# Mutating a minibinder against a DUF3291 protein

The surface this binder covers is mostly one helical face of a DUF3291 domain-containing protein from Bacillaceae. It offers aromatic and aliphatic side chains, with positive charges at one end and strands alongside. All structures and outcomes here are computed, and none has been checked by experiment.

Target sequence: MIVSITRLHLRGIHTLPTFTWMTVCSHFQIRKTKGLEHISYQKEGVLTYWTMSIWHSPEDMKAFRNHGAHFRAMKHSRQLADELQYIQFSTTTKTLSWDECKERLHQKYRSKVL

Starting minibinder, 71 residues: SEEERRLLEILNRIAVRFMVRQLRRLKEEGESREDMRELARMFLGFFERNLGFDPPSREVRERFMRAFERV

Predicted complex (target, then binder):
């Protein structure tokens, strides 16, 4: 299975309606997408949003990313956010904690600064 | 704080108008009424769960659904 973790920090509260609509449309699409094992969301304050998705295969995840509402949302992400970070990794279990996933992402971006 | 609550309520009213605009576009594109209703519920649920309405505001929910019915 493959895990995709995204962290997004919005530029300001003025972006919330557009972000919310794009998130809802993406979620509506992802619920209909074959190969999805798990989807969950978490927020930090008003402006920071995390997404965790777990897929049976990289191909299923790529098919979701490359079309529809999620593809359109990715095109607009720089207009909405001043920070956009993501990580992908393989797993043998679908029971992952948010703390573990966040640490993996932070570790990746700590290394990029170096 | 009371200022944060007022700001969120203003944002909510703006969000309702934004949602109606988006749903009208989907209607013009031929999206089914059932899917449009589900998108509206999901959009409302985002604000209830993620912007600190606890318990959820009945007034906000009624405003959303009334606005949806006019689409």

Mutations are always in the binder, and the residues they touch are the target's. Each trial is compared with the parent, the best design up to that point.

1. What does p.Asn50Phe do, given that Asn50, on the binder's second helix, hydrogen-bonds to target Lys43 through backbone? Predicted affinity is about the same, and the parent stays. The ring lies against target Phe19, Thr23 and Tyr49, perhaps trading a polar contact for packing of similar worth.

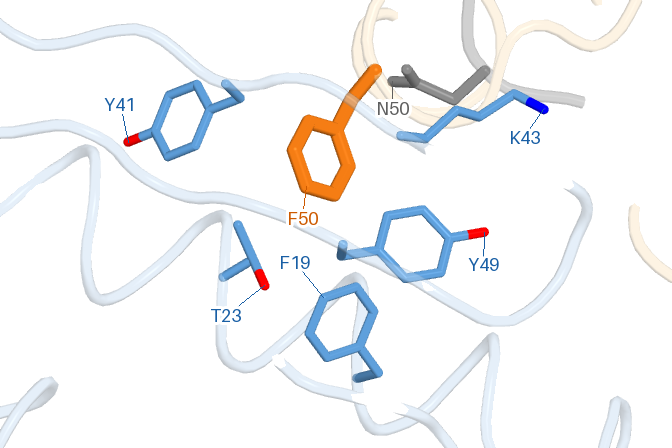
The p.Asn50Phe site, with the old side chain gray, the new one orange, and target residues including Phe19, Lys43 and Tyr49 blue. Here and below, any dashes link polar atoms that lie close in one sampled model; only those that persist from model to model count as bonds in the text.

2. Binder Phe43, on the same helix, rests on target Thr20, Trp21 and Val24, so how does p.Phe43Thr fare? The modelled interaction gets weaker. No reliable pose emerges; threonine is probably too short to cover this patch.

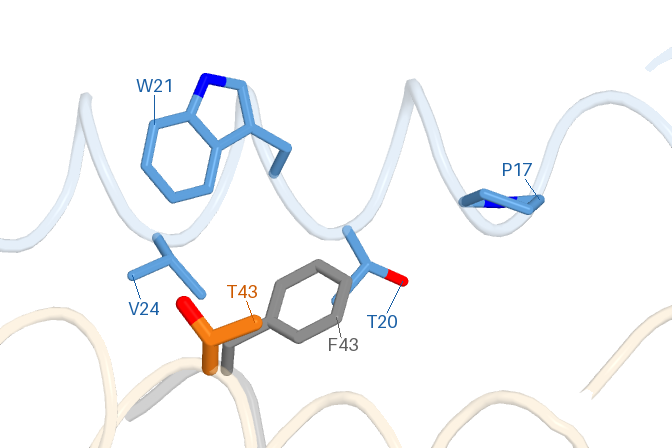
Mutation p.Phe43Thr beside target Thr20, Trp21 and Val24.

3. What about p.Leu39Ala, which trims a second-helix leucine touching target Val24, Cys25 and Phe28? It is predicted to bind more tightly and becomes the parent. Alanine meets Trp21 and Phe28, while binder Phe47, Asn50 and Leu51 gain contacts and Leu11 and Asp35 lose some. The binder seems to settle differently, which may matter more than the alanine's own packing.

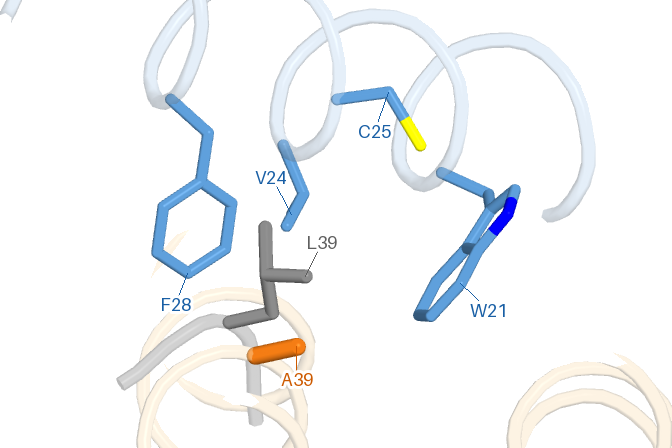
Mutation p.Leu39Ala with target Trp21, Val24, Cys25 and Phe28.

4. Binder Phe46 now lies on target Thr23 and Val24; what happens with p.Phe46Trp? Predicted affinity is far lower. The binder cannot be placed with confidence, and the larger ring may not fit in this particular parent.

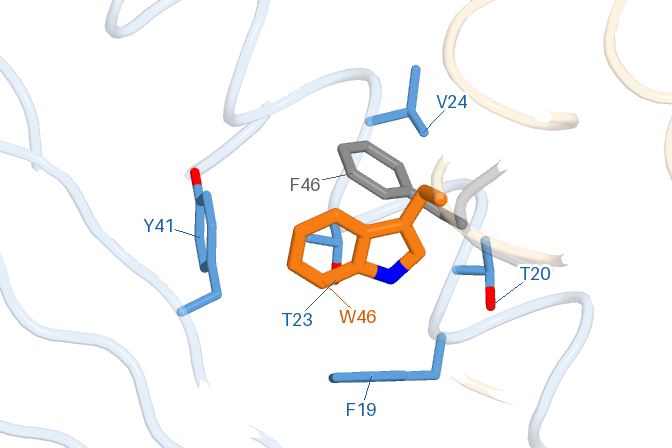
Target Thr23, Val24 and Tyr41 around p.Phe46Trp.

5. How does p.Phe47Gln go, where the old ring covers target Leu16 and Pro17? The calculation strongly disfavors it. The pose is uncertain, but a polar amide is presumably a poor partner for these nonpolar residues.

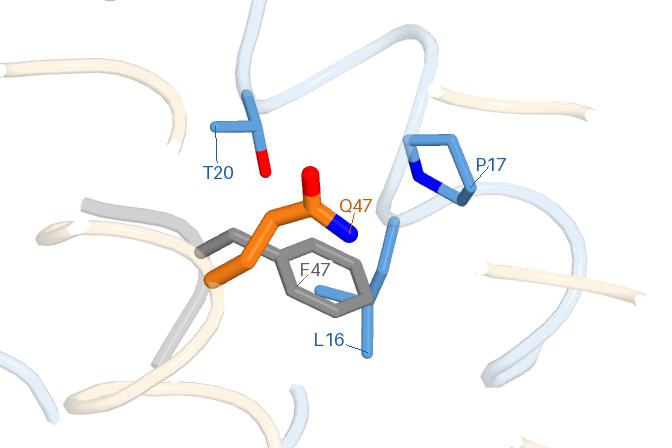
Mutation p.Phe47Gln near target Leu16, Pro17 and Thr20.

6. What if p.Ala39Leu, p.Phe43Tyr and p.Phe46Trp come together? In the parent, Ala39 touches target Trp21 and Phe28; Phe43 touches Pro17, Thr20 and Trp21; and Phe46 touches Thr23 and Val24. The modelled interaction gets stronger, and all three carry forward. Leu39 adds target Val24 and Cys25, Tyr43 hydrogen-bonds to the backbone of Pro17, and Trp46 reaches Tyr41. No single mutation can take the credit, though tryptophan's earlier result suggests that its effect depends on its neighbours.

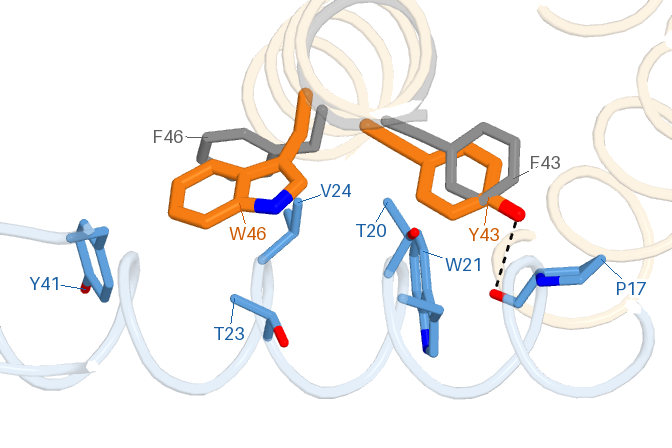
Mutations p.Phe43Tyr and p.Phe46Trp with target Pro17, Trp21, Val24 and Tyr41.

7. Binder Tyr43 has that hydrogen bond and leans on target Thr20, Trp21 and Val24, so what follows from p.Tyr43Ser? The variant is predicted to bind much more weakly. It has no dependable pose; serine keeps a hydroxyl but probably lacks the ring's reach and surface.

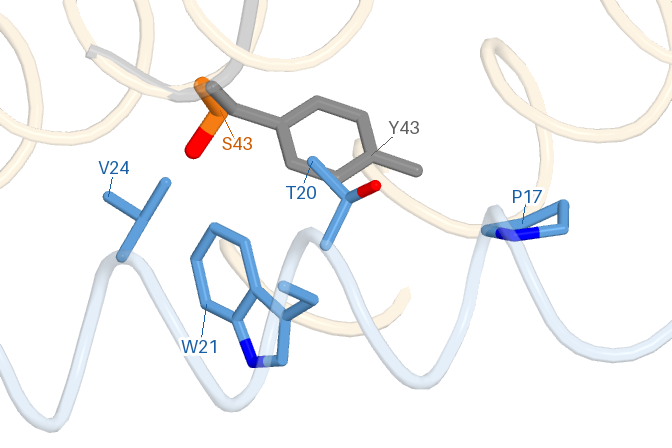
Target Pro17, Thr20, Trp21 and Val24 around p.Tyr43Ser.

8. How do p.Gln22Phe, p.Phe47Gln and p.Leu51Met combine? First-helix Gln22 touches target Trp21, Phe47 covers Leu16, Pro17 and Thr20, and Leu51 meets Leu16. Predicted affinity falls sharply. Phe22 stays on Trp21, Gln47 keeps only Thr20, and Met51 moves to target Phe19, Thr20 and Tyr49, with a backbone hydrogen bond to Lys43. The first helix also rearranges its contacts. Losing Phe47 is a plausible cause, since that was costly alone.

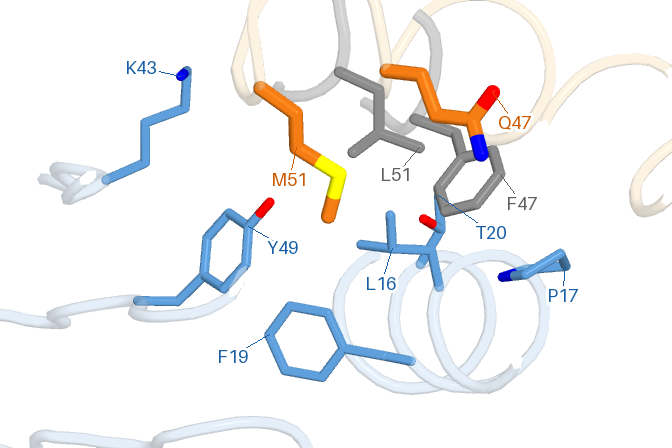
Mutations p.Leu51Met and p.Phe47Gln near target Leu16, Phe19, Thr20 and Lys43, with the old binder laid onto the new pose.

9. Binder Glu38 sits against target Phe28 and forms a salt bridge with Arg31; what does p.Glu38Met bring? The modelled interaction weakens. Methionine retains Phe28 but cannot pair with the arginine, suggesting that the charge is useful.

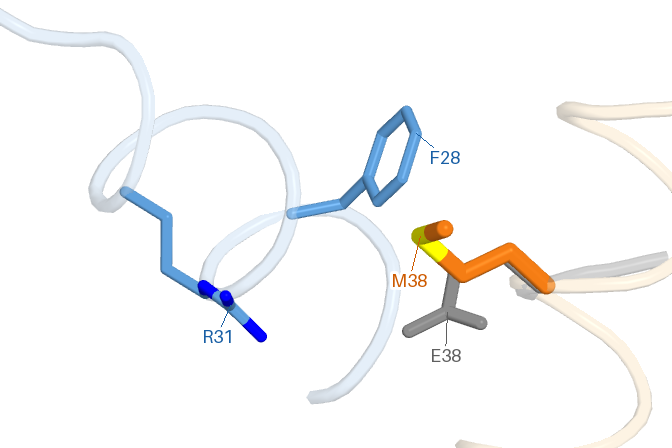
Mutation p.Glu38Met beside target Phe28 and Arg31.

10. And p.Leu39Trp, with leucine among target Trp21, Val24, Cys25 and Phe28? This is heavily disfavored by the calculation. Tryptophan keeps all but Phe28, and binder Leu23, Asp35 and Phe47 each lose a contact, as though its bulk pries the helices away.

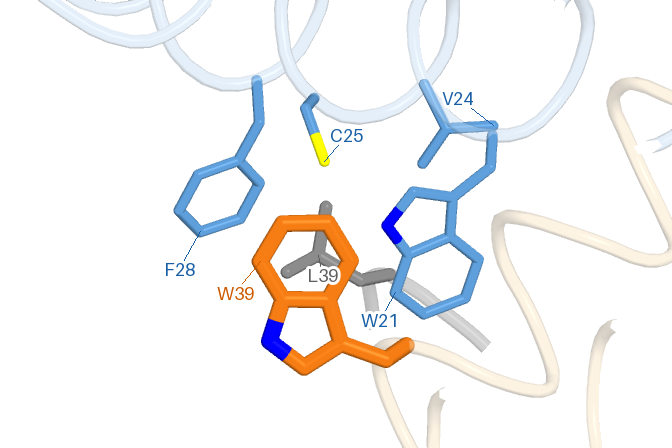
Target Trp21, Val24, Cys25 and Phe28 around p.Leu39Trp.

11. What comes of p.Met42Ser, p.Trp46Leu and p.Arg49Asp? Met42 touches target Val24 and His27, Trp46 spans Thr23, Val24 and Tyr41, and Arg49 only grazes target Lys43. Predicted affinity is lower. Ser42 meets Val24 and Phe28, Leu46 exchanges Tyr41 for Thr20, and Asp49 remains marginal. The smaller side chains may bury less surface, though their effects cannot be separated.

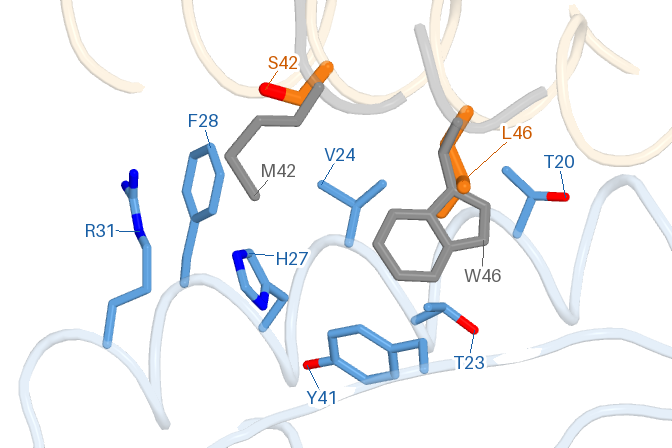
Mutations p.Trp46Leu and p.Met42Ser with target Thr23, Val24, His27 and Tyr41.

12. What does p.Leu39Asp do in the leucine's niche between target Trp21, Val24, Cys25 and Phe28? Binding is predicted to be far weaker. No trustworthy pose results, likely because burying a charge among nonpolar groups is expensive.

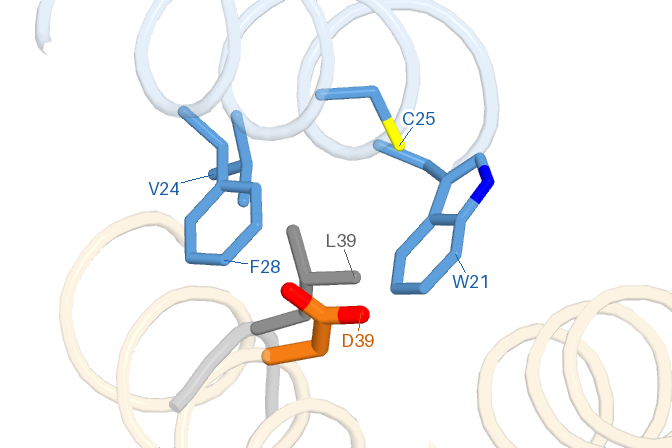
The p.Leu39Asp variant laid onto the parent's pose, by target Trp21, Val24, Cys25 and Phe28.

13. Where do p.Ile14Ala, p.Asp35Arg and p.Glu38Asp lead? Ile14 brushes target Pro17, while Asp35 and Glu38 touch Phe28 and pair with Lys32 and Arg31, respectively. The modelled interaction gets much weaker. Placement is unreliable, but arginine may repel the target's positive patch, and the shorter aspartate may miss its partner.

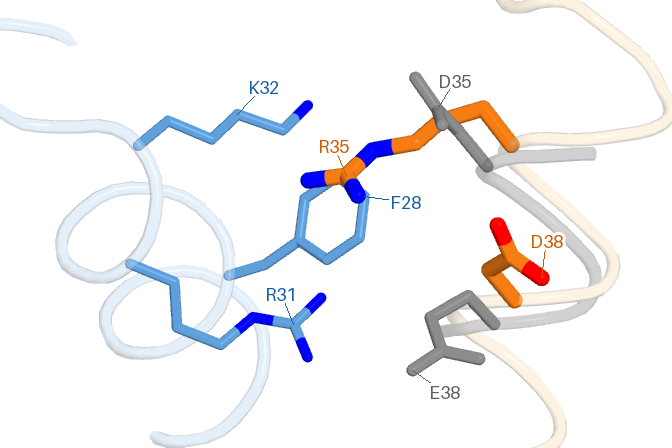
Mutations p.Asp35Arg and p.Glu38Asp laid onto the parent's pose, near target Phe28, Arg31 and Lys32.

14. Binder Gln22 rests on target Trp21; how is p.Gln22Glu received? The calculation disfavors it. Glutamate still touches Trp21, while binder Phe18 loses target Pro17. A negative charge may sit less comfortably beside the indole than a neutral amide does.

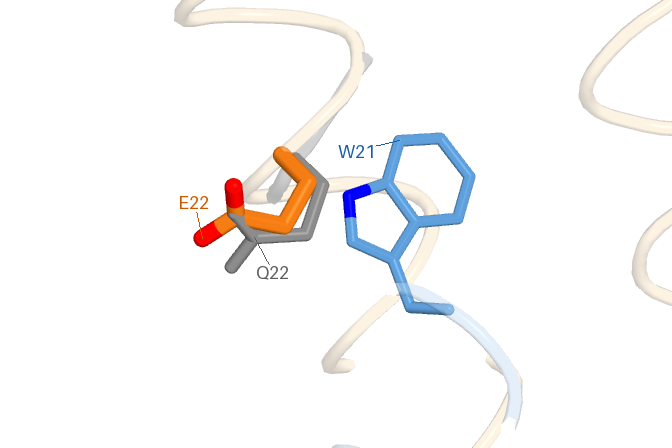
Mutation p.Gln22Glu beside target Trp21.

15. What of p.Leu23Lys, p.Met42Ala and p.Tyr43Ile? Leu23 touches target Trp21, Met42 meets Val24 and His27, and Tyr43 bonds to Pro17 while covering Thr20, Trp21 and Val24. Predicted affinity is much lower. With no credible pose, we can only infer that the set sacrifices central packing along with the hydrogen bond.

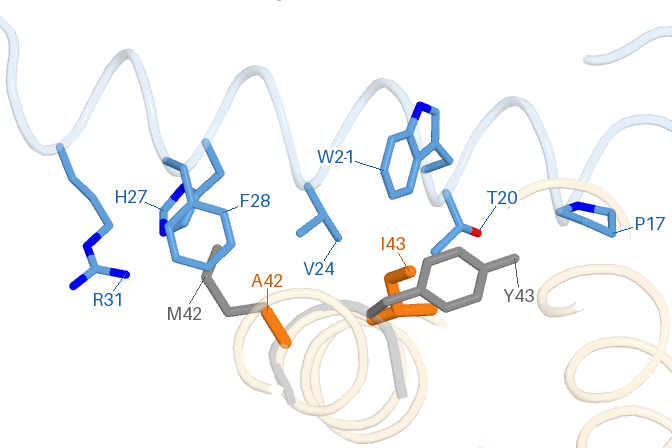
Mutations p.Tyr43Ile and p.Met42Ala with target Pro17, Trp21, Val24 and His27.

16. On the first helix, binder Phe18 contacts target Pro17, Thr18 and Trp21, so what does p.Phe18Ile change? Predicted affinity is higher, making this the parent. Isoleucine keeps the same partners, binder Leu11 and Leu51 gain target Ile13, and Leu26 leaves Trp21. The more compact side chain may let the helices seat better.

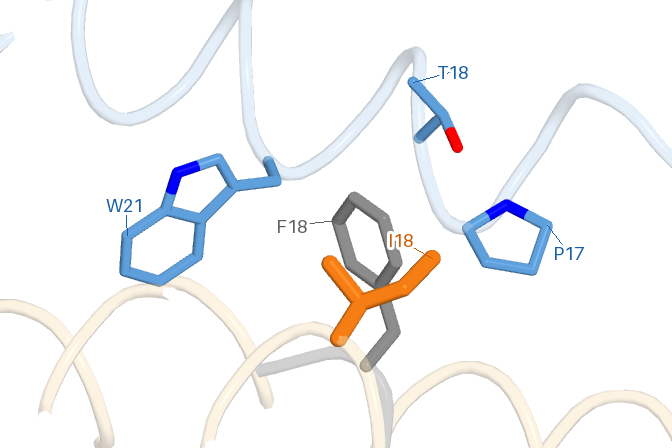
Target Pro17, Thr18 and Trp21 around p.Phe18Ile.

17. With binder Leu39 now touching only target Phe28, how does p.Leu39Val fare? It is predicted to bind more weakly. Valine touches both Trp21 and Phe28, so the contacts do not explain the loss.

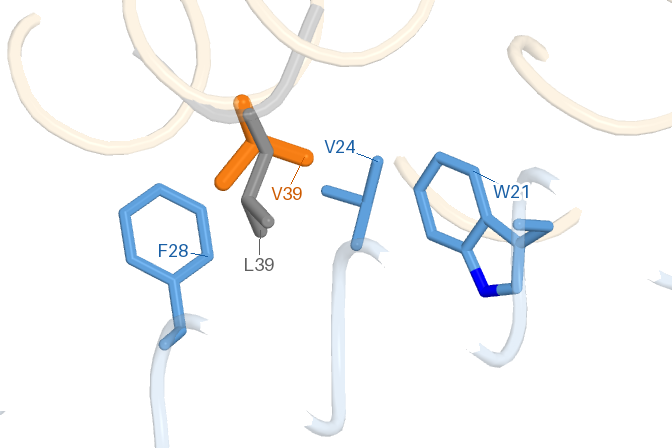
Mutation p.Leu39Val near target Trp21, Val24 and Phe28.

18. What does p.Leu39Ala do in this parent, starting from that same contact with target Phe28? The modelled interaction gets far weaker. Alanine keeps Phe28, and binder Tyr43 even gains packing against Pro17 and Val24, leaving no clear explanation. The contrast with trial 3 suggests that the preferred size here depends on the rest of the binder.

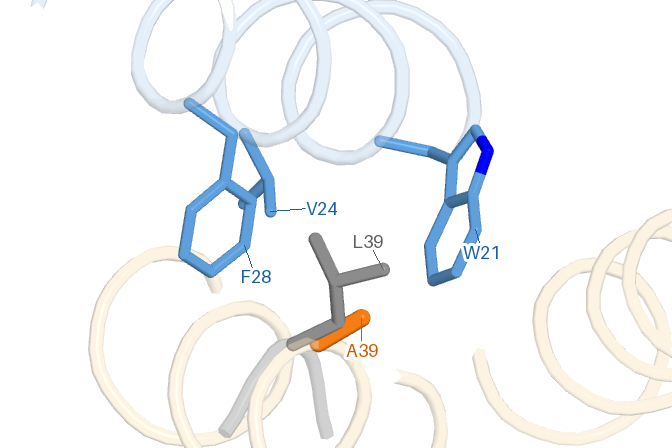
Mutation p.Leu39Ala near target Trp21, Val24 and Phe28.

The best design comes from trial 16. It differs from the start by p.Phe18Ile, p.Phe43Tyr and p.Phe46Trp, has a confidently modelled interface, and is predicted to bind far more tightly.

Final sequence: SEEERRLLEILNRIAVRIMVRQLRRLKEEGESREDMRELARMYLGWFERNLGFDPPSREVRERFMRAFERV

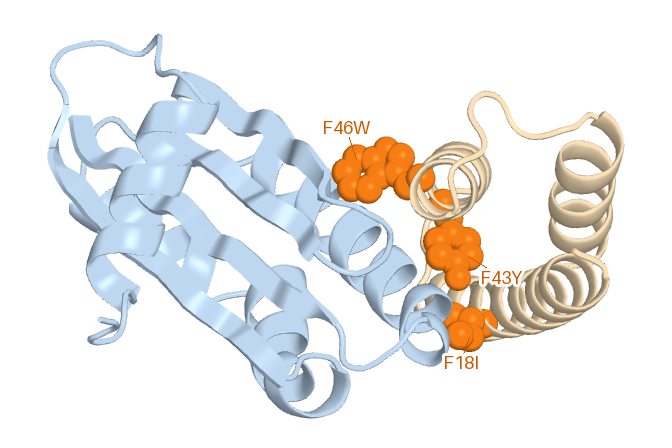
The final complex, with the target pale blue, the binder pale orange, and side chains that differ from the start as orange spheres.

What, then, does this target want? The predictions favor an aromatic centre on the binder's second helix: tyrosine at 43 to cover target Trp21 and bond to the Pro17 backbone, phenylalanine at 47 over Leu16 and Pro17, and tryptophan at 46 reaching Tyr41, the last favored only alongside binder Leu39 and Tyr43. Binder Met42 covers target Val24 and His27, although it is never tested alone. On the first helix, the calculation prefers isoleucine at 18 and neutral glutamine at 22 beside target Trp21. At the edge, it prefers glutamate at 38 facing target Arg31.

Once that centre is in place, the predictions favor leucine at 39 over smaller, bulkier or acidic replacements. They argue against small polar residues at 43, glutamine at 47, and giving up the salt bridge to target Arg31.